Recognition of an Acinetobacter OmpA-like domain by a nanobody

The target was an OmpA-like domain-containing protein from an unclassified Acinetobacter, and the sequence used may represent a single domain of it. The site comprised one face of a helix, a neighbouring strand and nearby loops.

Target sequence: MIPVNFRLNTQFSLNQAEQQIIDAVLKNRIIEFESGSAILAASGVQILDEMAVVLKRVRGKKVKILGHTDSSGDADKNIILSQQRADAVKTYLIHKNIPAESLSTEGLGSNKPVADNTTSEGRKKNRRIEFEVL

Starting nanobody sequence: QVQLQESGGGLVQPGGSLRLSCAASGFTFKDYSMRWYRQAPGEEREFVAFIGRKPSLTNYADSVKGRFTISRDNGKNTLYLQMNSLKPEDTAVYFCVASDKSGNRSWGQGTQVTVSS

In silico complex, binder last:
């Protein structure tokens, strides 16, 4: 398992207990979107319903939603798509009564792969949303 | 060496406008995607806007959509952020960010924007 260590500057430490709870919701599942879009697929909505329950229990913590793509297509369009996907996730969670001020988003495009982009299975793993407790 | 210098910040009343500029040097500006980020006291840095190498490729944080416009002038090596309908919650240090083809980011020093009644 590769831990997500995200530092933009001299950042504070990740909260391990809250991060473990959030990671347990995902547990190797992918929040899926309809192809080439920021529209959540039904399976993605189901995962986010579970995530909303858990996020209500980690109150007082800020969570960053990170969007990723595979390496197919234009790099700048992938940055935009991944940002839009992270924003769609935030919007859905706000509708589930998660405070907007506790959520931030960032689209990373294809810059942080976790799997082999030359295989179909690897590309599926790279097309993902991650949650980071700040 | 990538050099980014923001300017145009200041004190403005709610509902006012500011235009931020970011002068870029030390790299081929047109080959880099660009972003604005902001950081309020005690908060994490927050994405504001993105512009691709093609200037028509733009994206915005929901909190600024319809109020802010990112643009670039590749002839002047300058990135812009037009900020309209400013609110107190827009108060922050604003950073210009350049990304190379590999996603490595270079940050400017920031310019303060203060929106107060």
């Amino acid at each position: 398992m590769i831990p997500v260590n995200f530092r933009l500057n001299t950042q504070f430490s990740l909260n391990q207990a809250e991060q473990q709870i959030i990671d347990a919701v995902l547990k190797n599942r992918i929040i899926e979107f309809e192809s080439g879009s920021a529209i959540l697929a039904a399976s993605g909505v189901q995962i986010l319903d579970e995530m909303a329950v858990v996020l209500k229990r980690v109150r007082g913590k800020k969570v960053k939603i990170l969007g990723h793509t595979d390496s197919s297509g234009d790099a700048d369009k992938n940055i935009i798509l991944s940002q839009q996907r992270a924003d769609a996730v935030k919007t859905y969670l706000i509708h589930k009564n998660i405070p907007a001020e506790s959520l931030s988003t960032e689209g990373l495009g294809s810059n942080k792969p976790v799997a082999d982009n030359t295989t179909s299975e690897g590309r599926k793993k790279n097309r993902r949303i991650e949650f980071e407790v700040l | 060496q990538v050099q980014l210098q923001e300017s145009g910040g200041g004190l403005v009343q709610p509902g006012g406008s500011l235009r931020l500029s970011c002068a870029a040097s030390g790299f081929t500006f047109k080959d880099y995607s660009m972003r604005w980020y902001r950081q309020a006291p005690g908060e994490e840095r927050e994405f504001v806007a993105f512009i691709g190498r093609k200037p028509s490729l733009t994206n915005y944080a929901d909190s600024v959509k319809g109020r802010f416009t990112i643009s670039r002038d590749n002839g002047k090596n300058t990135l812009y952020l037009q900020m309209n309908s400013l609110k107190p919650e827009d108060t922050a240090v604003y950073f210009c960010v350049a990304s190379d083809k590999s996603g490595n980011r270079s940050w400017g020093q920031g310019t303060q924007v203060t929106v107060s009644s």

All structures and affinity changes described here are computed predictions, with no experimental measurement behind them. Residues are numbered sequentially along each chain, without an antibody numbering scheme.

In the starting model, the nanobody's second complementarity-determining region (CDR2) lay against the helix. Binder F50 rested on target D76, I79 and I80, while binder R53 engaged D76 through a salt bridge and a backbone hydrogen bond. Binder L57 and N59 met target K77 and I80, respectively, and R105 of CDR3 formed a salt bridge with target E106 on the strand. From the framework, E43 paired with target K62, E44 lay against target L134, and F47 against target Q83. Each round applied one or two swaps to the parent, meaning the best design so far, and was judged against it.

1. The swap of G to Y at position 52, in CDR2, was expected to reduce affinity sharply. The glycine had only grazed target D76, and with tyrosine the complex could not be modelled with confidence. A large ring probably had no room so close to the helix, although the loop may also have needed glycine's backbone flexibility. The starting design remained the parent.

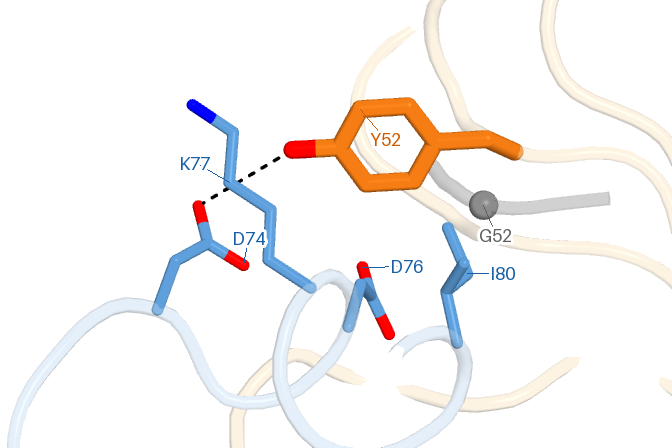
G to Y at position 52, with the old residue in gray, the new side chain in orange, and target D74, D76, K77 and I80 in blue. Throughout, dashed lines are the polar contacts of just the one model drawn; a bond that most other predictions lack is treated as absent in the text.

2. Together, F to L at position 29 in CDR1 and S to D at position 102 in CDR3 were expected to enhance affinity. Neither residue at position 29 made a lasting contact with the target, and aspartate at 102 brushed target N111 just as serine had. The contacts did not explain the gain or show which swap produced it. Both were carried forward in the new parent.

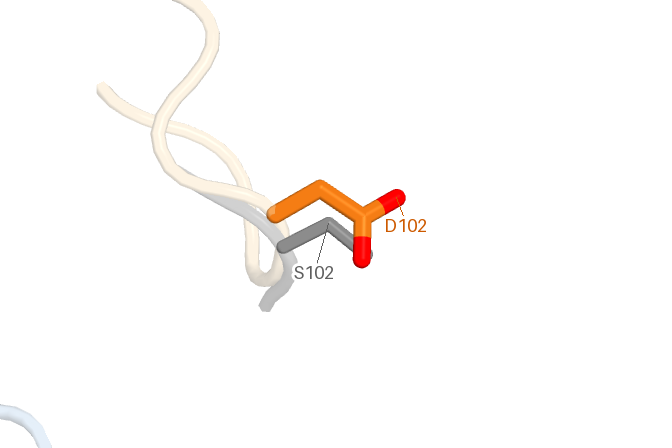
S to D at position 102, with no target residue near enough to be drawn.

3. A large reduction in affinity was expected from S to A at position 33 in CDR1, combined with T to L at position 58 in CDR2. Binder S33 had lightly touched target D76 and I79, whereas alanine reached only D76. Position 58 kept its marginal contact with target I80. Each swap removed a hydroxyl group, but the small change in contacts did not account for so large a loss. The pair was discarded.

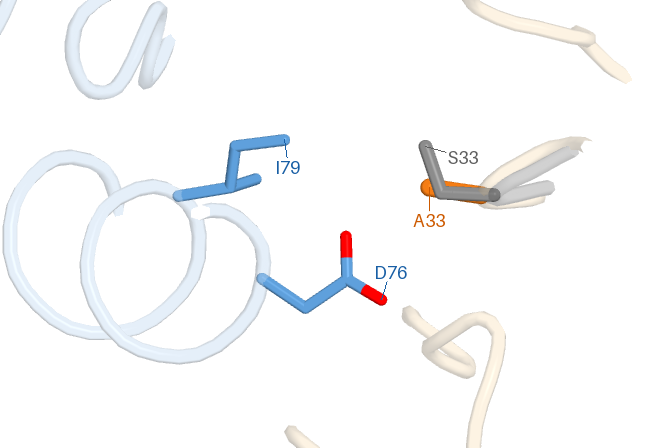
S to A at position 33, shown with target D76 and I79.

4. This round joined S to R at position 33 with G to L at position 103 in CDR3, and was expected to reduce affinity. Both positions had made only glancing contacts. The arginine now pressed against target D76 and I79 and formed a salt bridge with D76, while the leucine lay against target L108 and N111. Elsewhere, binder N59 gained packing against target Q84, but binder F50 lost its contact with D76. The arginine may have crowded a region that CDR2 already served, or the loss of glycine may have strained CDR3. Despite the added contacts, neither swap was kept.

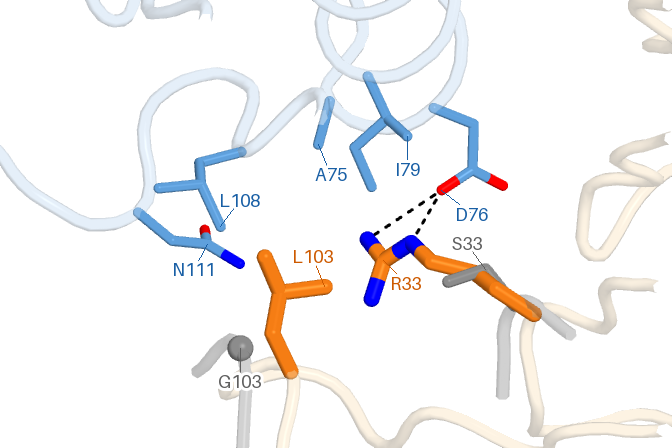
S to R at position 33 and G to L at position 103, with target A75, D76, I79, L108 and N111.

5. Changing S to D at position 56, in CDR2, was expected to reduce affinity. Neither residue held a steady contact with the target, so no direct interaction explained the result. An added negative charge may have been unwelcome in a loop that bound near the acidic target residues D74 and D76. The serine stayed.

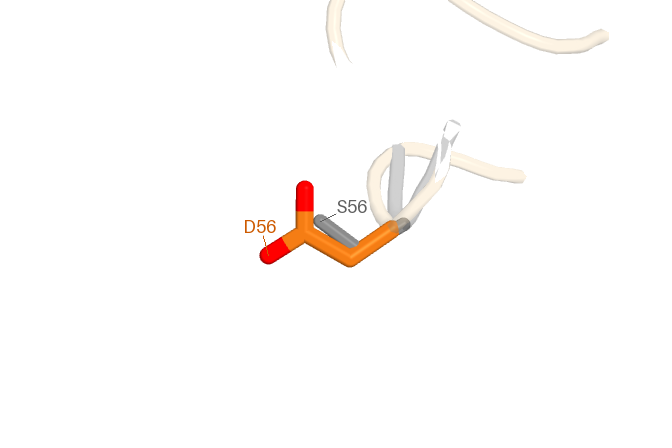
S to D at position 56, with no target residue within drawing range.

6. The swap of S to L at position 99, in CDR3, was expected to reduce affinity. Serine had made no persistent contact, whereas leucine reached target I79. Two aliphatic side chains ordinarily suit one another, so the loss suggested a cost that the contacts did not reveal. The parent was retained.

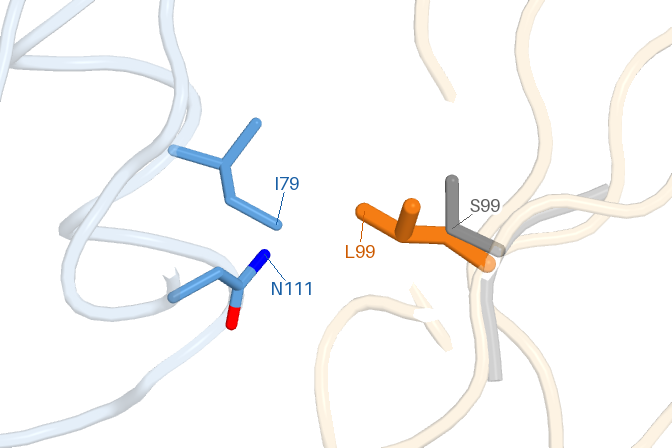
S to L at position 99, shown with target I79 and N111.

7. Made alone, T to L at position 58 was expected to leave affinity about the same. Both side chains merely skimmed target I80, consistent with a peripheral position that accepted either a polar or a nonpolar residue. The parent did not change.

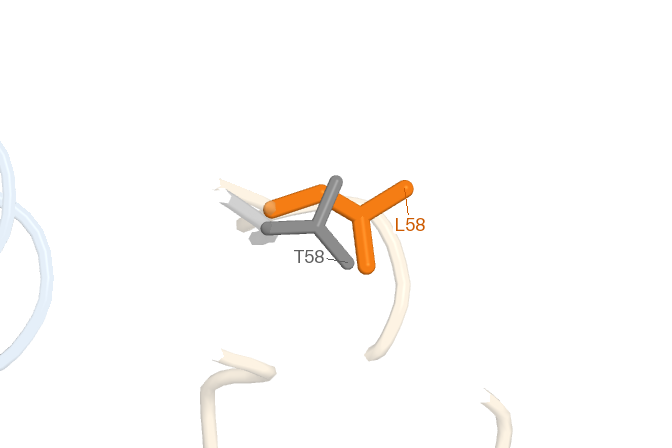
T to L at position 58, with no target residue close enough to appear.

8. Reduced affinity was expected when S to A at position 33 was paired with S to L at position 99. Alanine again gave up the faint contact with target I79 while staying near D76, and leucine again settled against I79. Approaching that isoleucine from CDR3 instead of CDR1 thus brought no net benefit, and the pair was dropped.

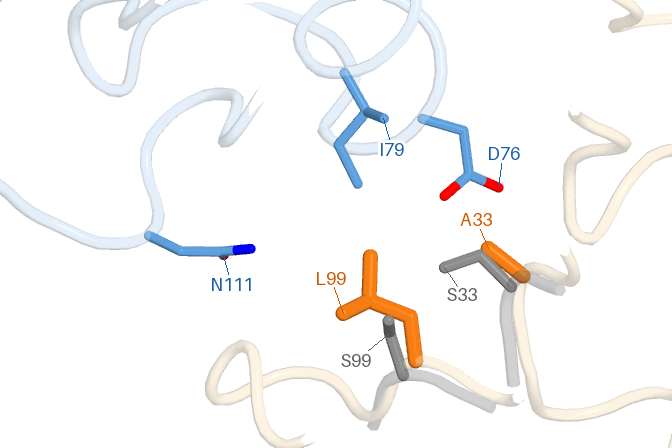
S to A at position 33 and S to L at position 99, with target D76, I79 and N111.

9. The combination of L to M at position 57 in CDR2 and R to T at position 105 in CDR3 was expected to reduce affinity greatly. Leucine had rested on target K77, and methionine extended that contact to D76 and I80. Threonine, however, lost both the packing and the salt bridge that arginine had made with target E106. Binder Y37 gained a hydrogen bond to E106, while binder N59 lost one to target Q84. Removal of the charge pair was a plausible cause, since a short, neutral side chain could not replace it, but the swaps were not tested separately. Neither was kept.

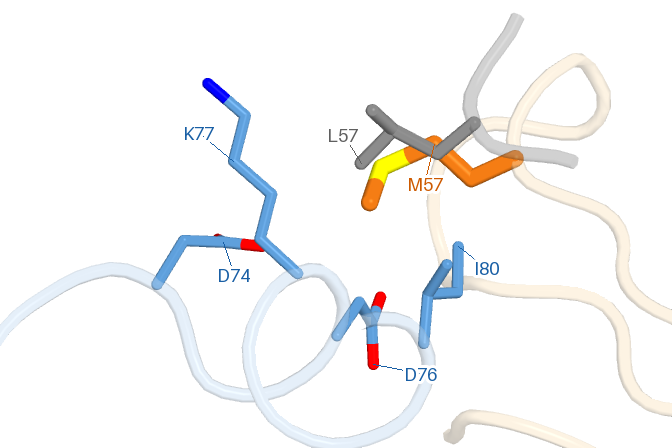
L to M at position 57, shown with target D74, D76, K77 and I80.

10. Swapping R to T at position 35 in CDR1 and F to L at position 50 in CDR2 was expected to reduce affinity severely. In the parent, R35 had donated a hydrogen bond to the backbone of target G107, and F50 had covered target D76, I79 and I80. The variant gave no reliable binding arrangement. Leucine may have been too small to replace the broad aromatic face on the helix, although position 35 could also have contributed. The parent stood.

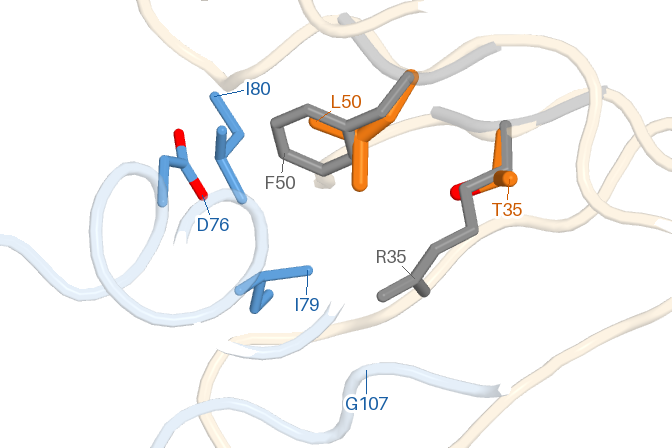
F to L at position 50 and R to T at position 35, with target D76, I79, I80 and G107.

11. On its own, S to A at position 33 was expected to reduce affinity. The light contact with target I79 disappeared, and only that with D76 remained. Serine was retained, and its advantage plausibly lay in being both small and polar beside a carboxylate, a combination that neither alanine nor arginine offered. The loss was smaller than in round 3, suggesting that the otherwise neutral swap at position 58 had not acted independently there.

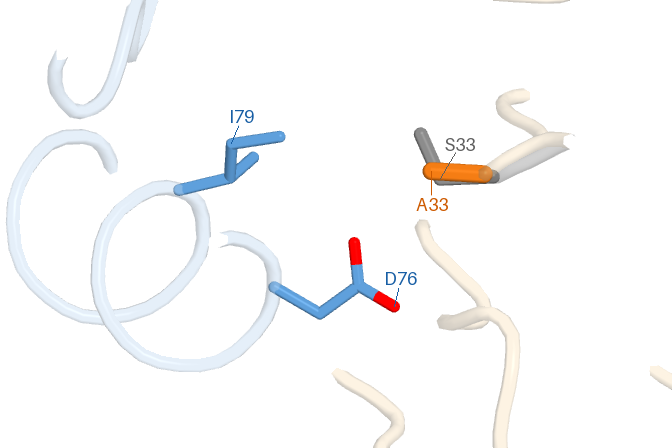
S to A at position 33, beside target D76 and I79.

12. Enhanced affinity was expected from R to L at position 35 together with T to L at position 58. Binder L35 gave up the hydrogen bond to the backbone of target G107 and made no stable target contact, while L58 still only skimmed target I80. Binder R105, however, now bonded to the G107 backbone, and binder E44 gained contact with target S104. Because L58 alone had been neutral, the comparison pointed to position 35, at least in the presence of L58. Removing one arginine may have let the other settle against the strand. Both swaps entered the new parent.

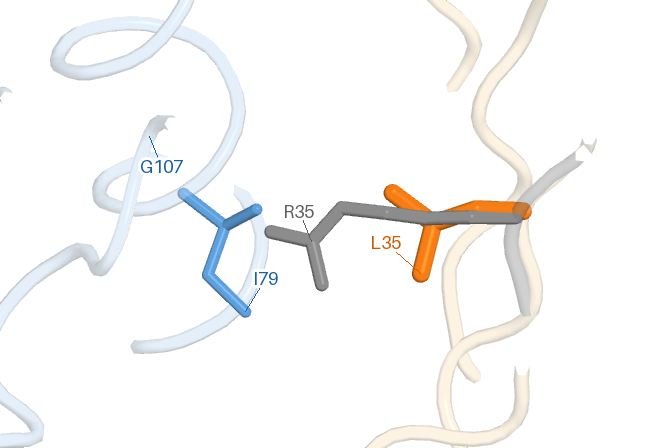
R to L at position 35, shown with target I79 and G107.

13. Repeated on this parent, S to L at position 99 was expected to enhance affinity. As in round 6, leucine supplied a contact with target I79 that serine had lacked, yet the outcome was reversed. The two parents differed only at positions 35 and 58. One reading was that replacing the long, charged R35 had left a roomier, less polar setting in which the hydrophobic contact could pay off. L99 was carried forward.

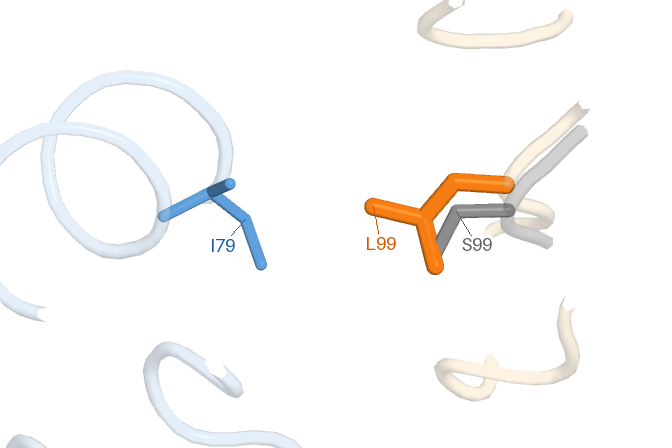
S to L at position 99, beside target I79.

14. Two CDR2 swaps, R to N at position 53 and N to L at position 59, were expected to reduce affinity steeply. Binder R53 had held target D76 by a salt bridge and a backbone hydrogen bond. Binder N59 had lain against target I80 and Q84, with a hydrogen bond to the latter. The variant could not be placed confidently on the target. Asparagine lacked the charge for the first pairing and leucine the polar group for the second, so either loss might have mattered. Both swaps were rejected.

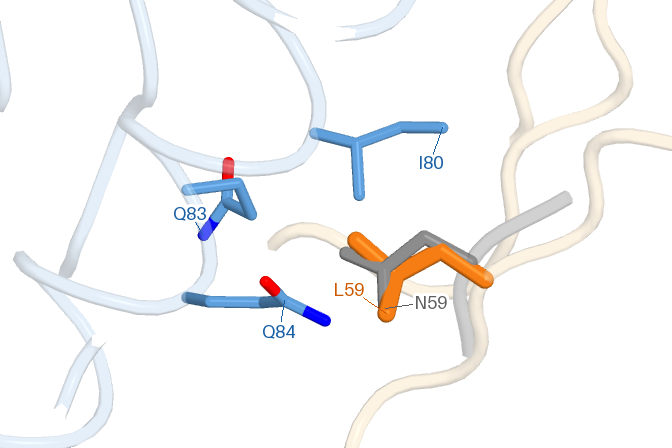
N to L at position 59, shown with target I80, Q83 and Q84.

15. With F to S at position 50 and R to F at position 53, a large reduction in affinity was expected. No dependable model of the complex emerged. Serine presumably left target I79 and I80 without their aromatic cover, while phenylalanine at 53 offered no positive charge to target D76. The two effects could not be separated, and the parent was kept.

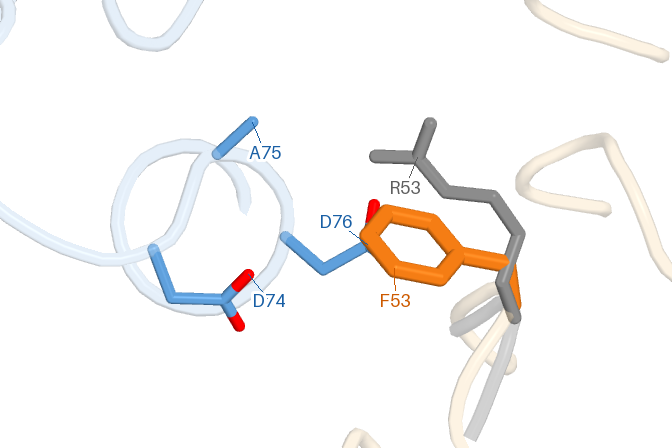
R to F at position 53, with the variant laid onto the parent's pose beside target D74, A75 and D76.

16. The pairing of R to Y at position 53 with L to R at position 57 was expected to reduce affinity strongly. The parent's residues had engaged target D76 and K77, respectively, whereas the variant's placement was uncertain. Tyrosine could not preserve the salt bridge, and the new arginine may have been repelled by K77. Moving the positive charge along CDR2 apparently did not compensate, and neither swap was adopted.

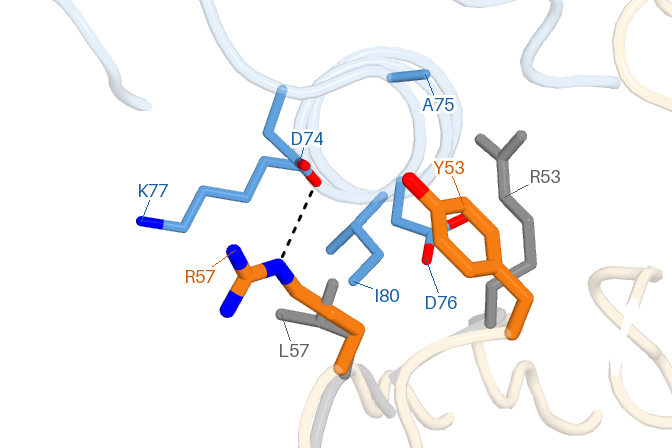
L to R at position 57 and R to Y at position 53, with target D74, A75, D76, K77 and I80.

17. The single swap of K to T at position 54, in CDR2, was expected to reduce affinity greatly. Lysine had made only slight contact with target D76. The variant was modelled in a different pose, with threonine against target A38 and I39, outside the original site. The lysine's charge may have helped orient the loop toward the acidic end of the helix even without a salt bridge. K54 was retained.

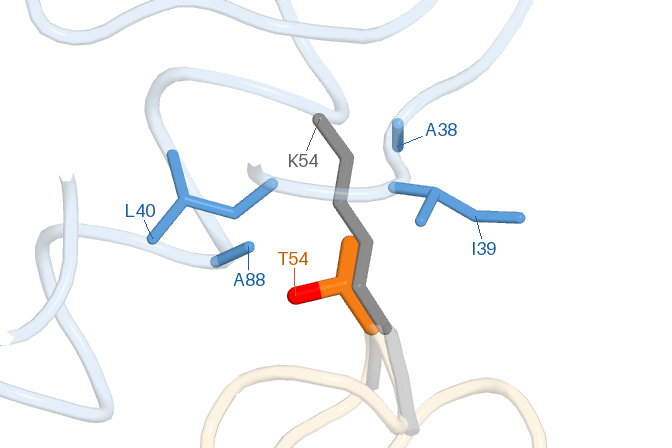
K to T at position 54, with the parent laid onto the new pose near target A38, I39, L40 and A88.

The best design was the product of round 13, and its swaps together were expected to enhance affinity greatly over the start. It carried F to L at position 29, R to L at position 35, T to L at position 58, S to L at position 99 and S to D at position 102. Its interface was predicted with confidence.

Final nanobody sequence: QVQLQESGGGLVQPGGSLRLSCAASGFTLKDYSMLWYRQAPGEEREFVAFIGRKPSLLNYADSVKGRFTISRDNGKNTLYLQMNSLKPEDTAVYFCVALDKDGNRSWGQGTQVTVSS

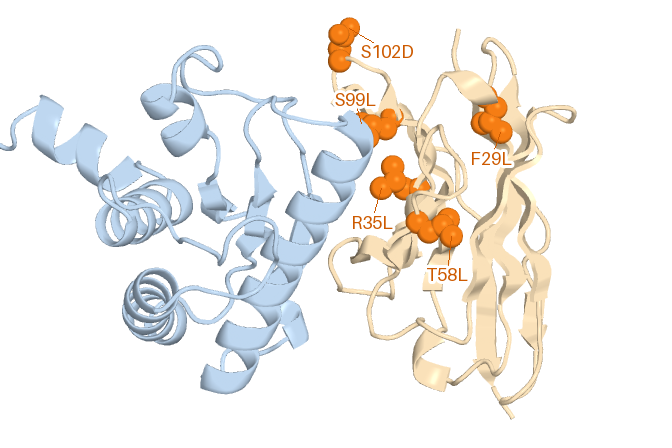
The whole final complex, with the target in pale blue, the binder in pale orange and the side chains that differ from the start as orange spheres.

Along the helix, the predictions favored nonpolar cover with polar partners around it. The binder's aromatic F50 spanned target D76, I79 and I80, and its aliphatic L99 added to the cover of I79. Target D76 was best served by a positive R53 and a small, polar S33, which hydrogen-bonded to it in the final model, with K54 preserved nearby. The amide of binder N59 suited target Q84, while binder L57 and F47 rested on target K77 and Q83. At the strand, the predictions favored a long, cationic R105 that reached both target E106 and the G107 backbone. The framework completed the interface, with G42 making a backbone hydrogen bond to target K62 and E44 lying against target K62, S104 and L134.

The predictions disfavored tyrosine at binder position 52, threonine at 54, aspartate at 56 and alanine at 33, as well as every paired swap that removed F50, R53 or R105. Extra contacts alone were a poor guide to expected affinity: leucine at 99 met target I79 on both parents, but was favored only once positions 35 and 58 were also leucine.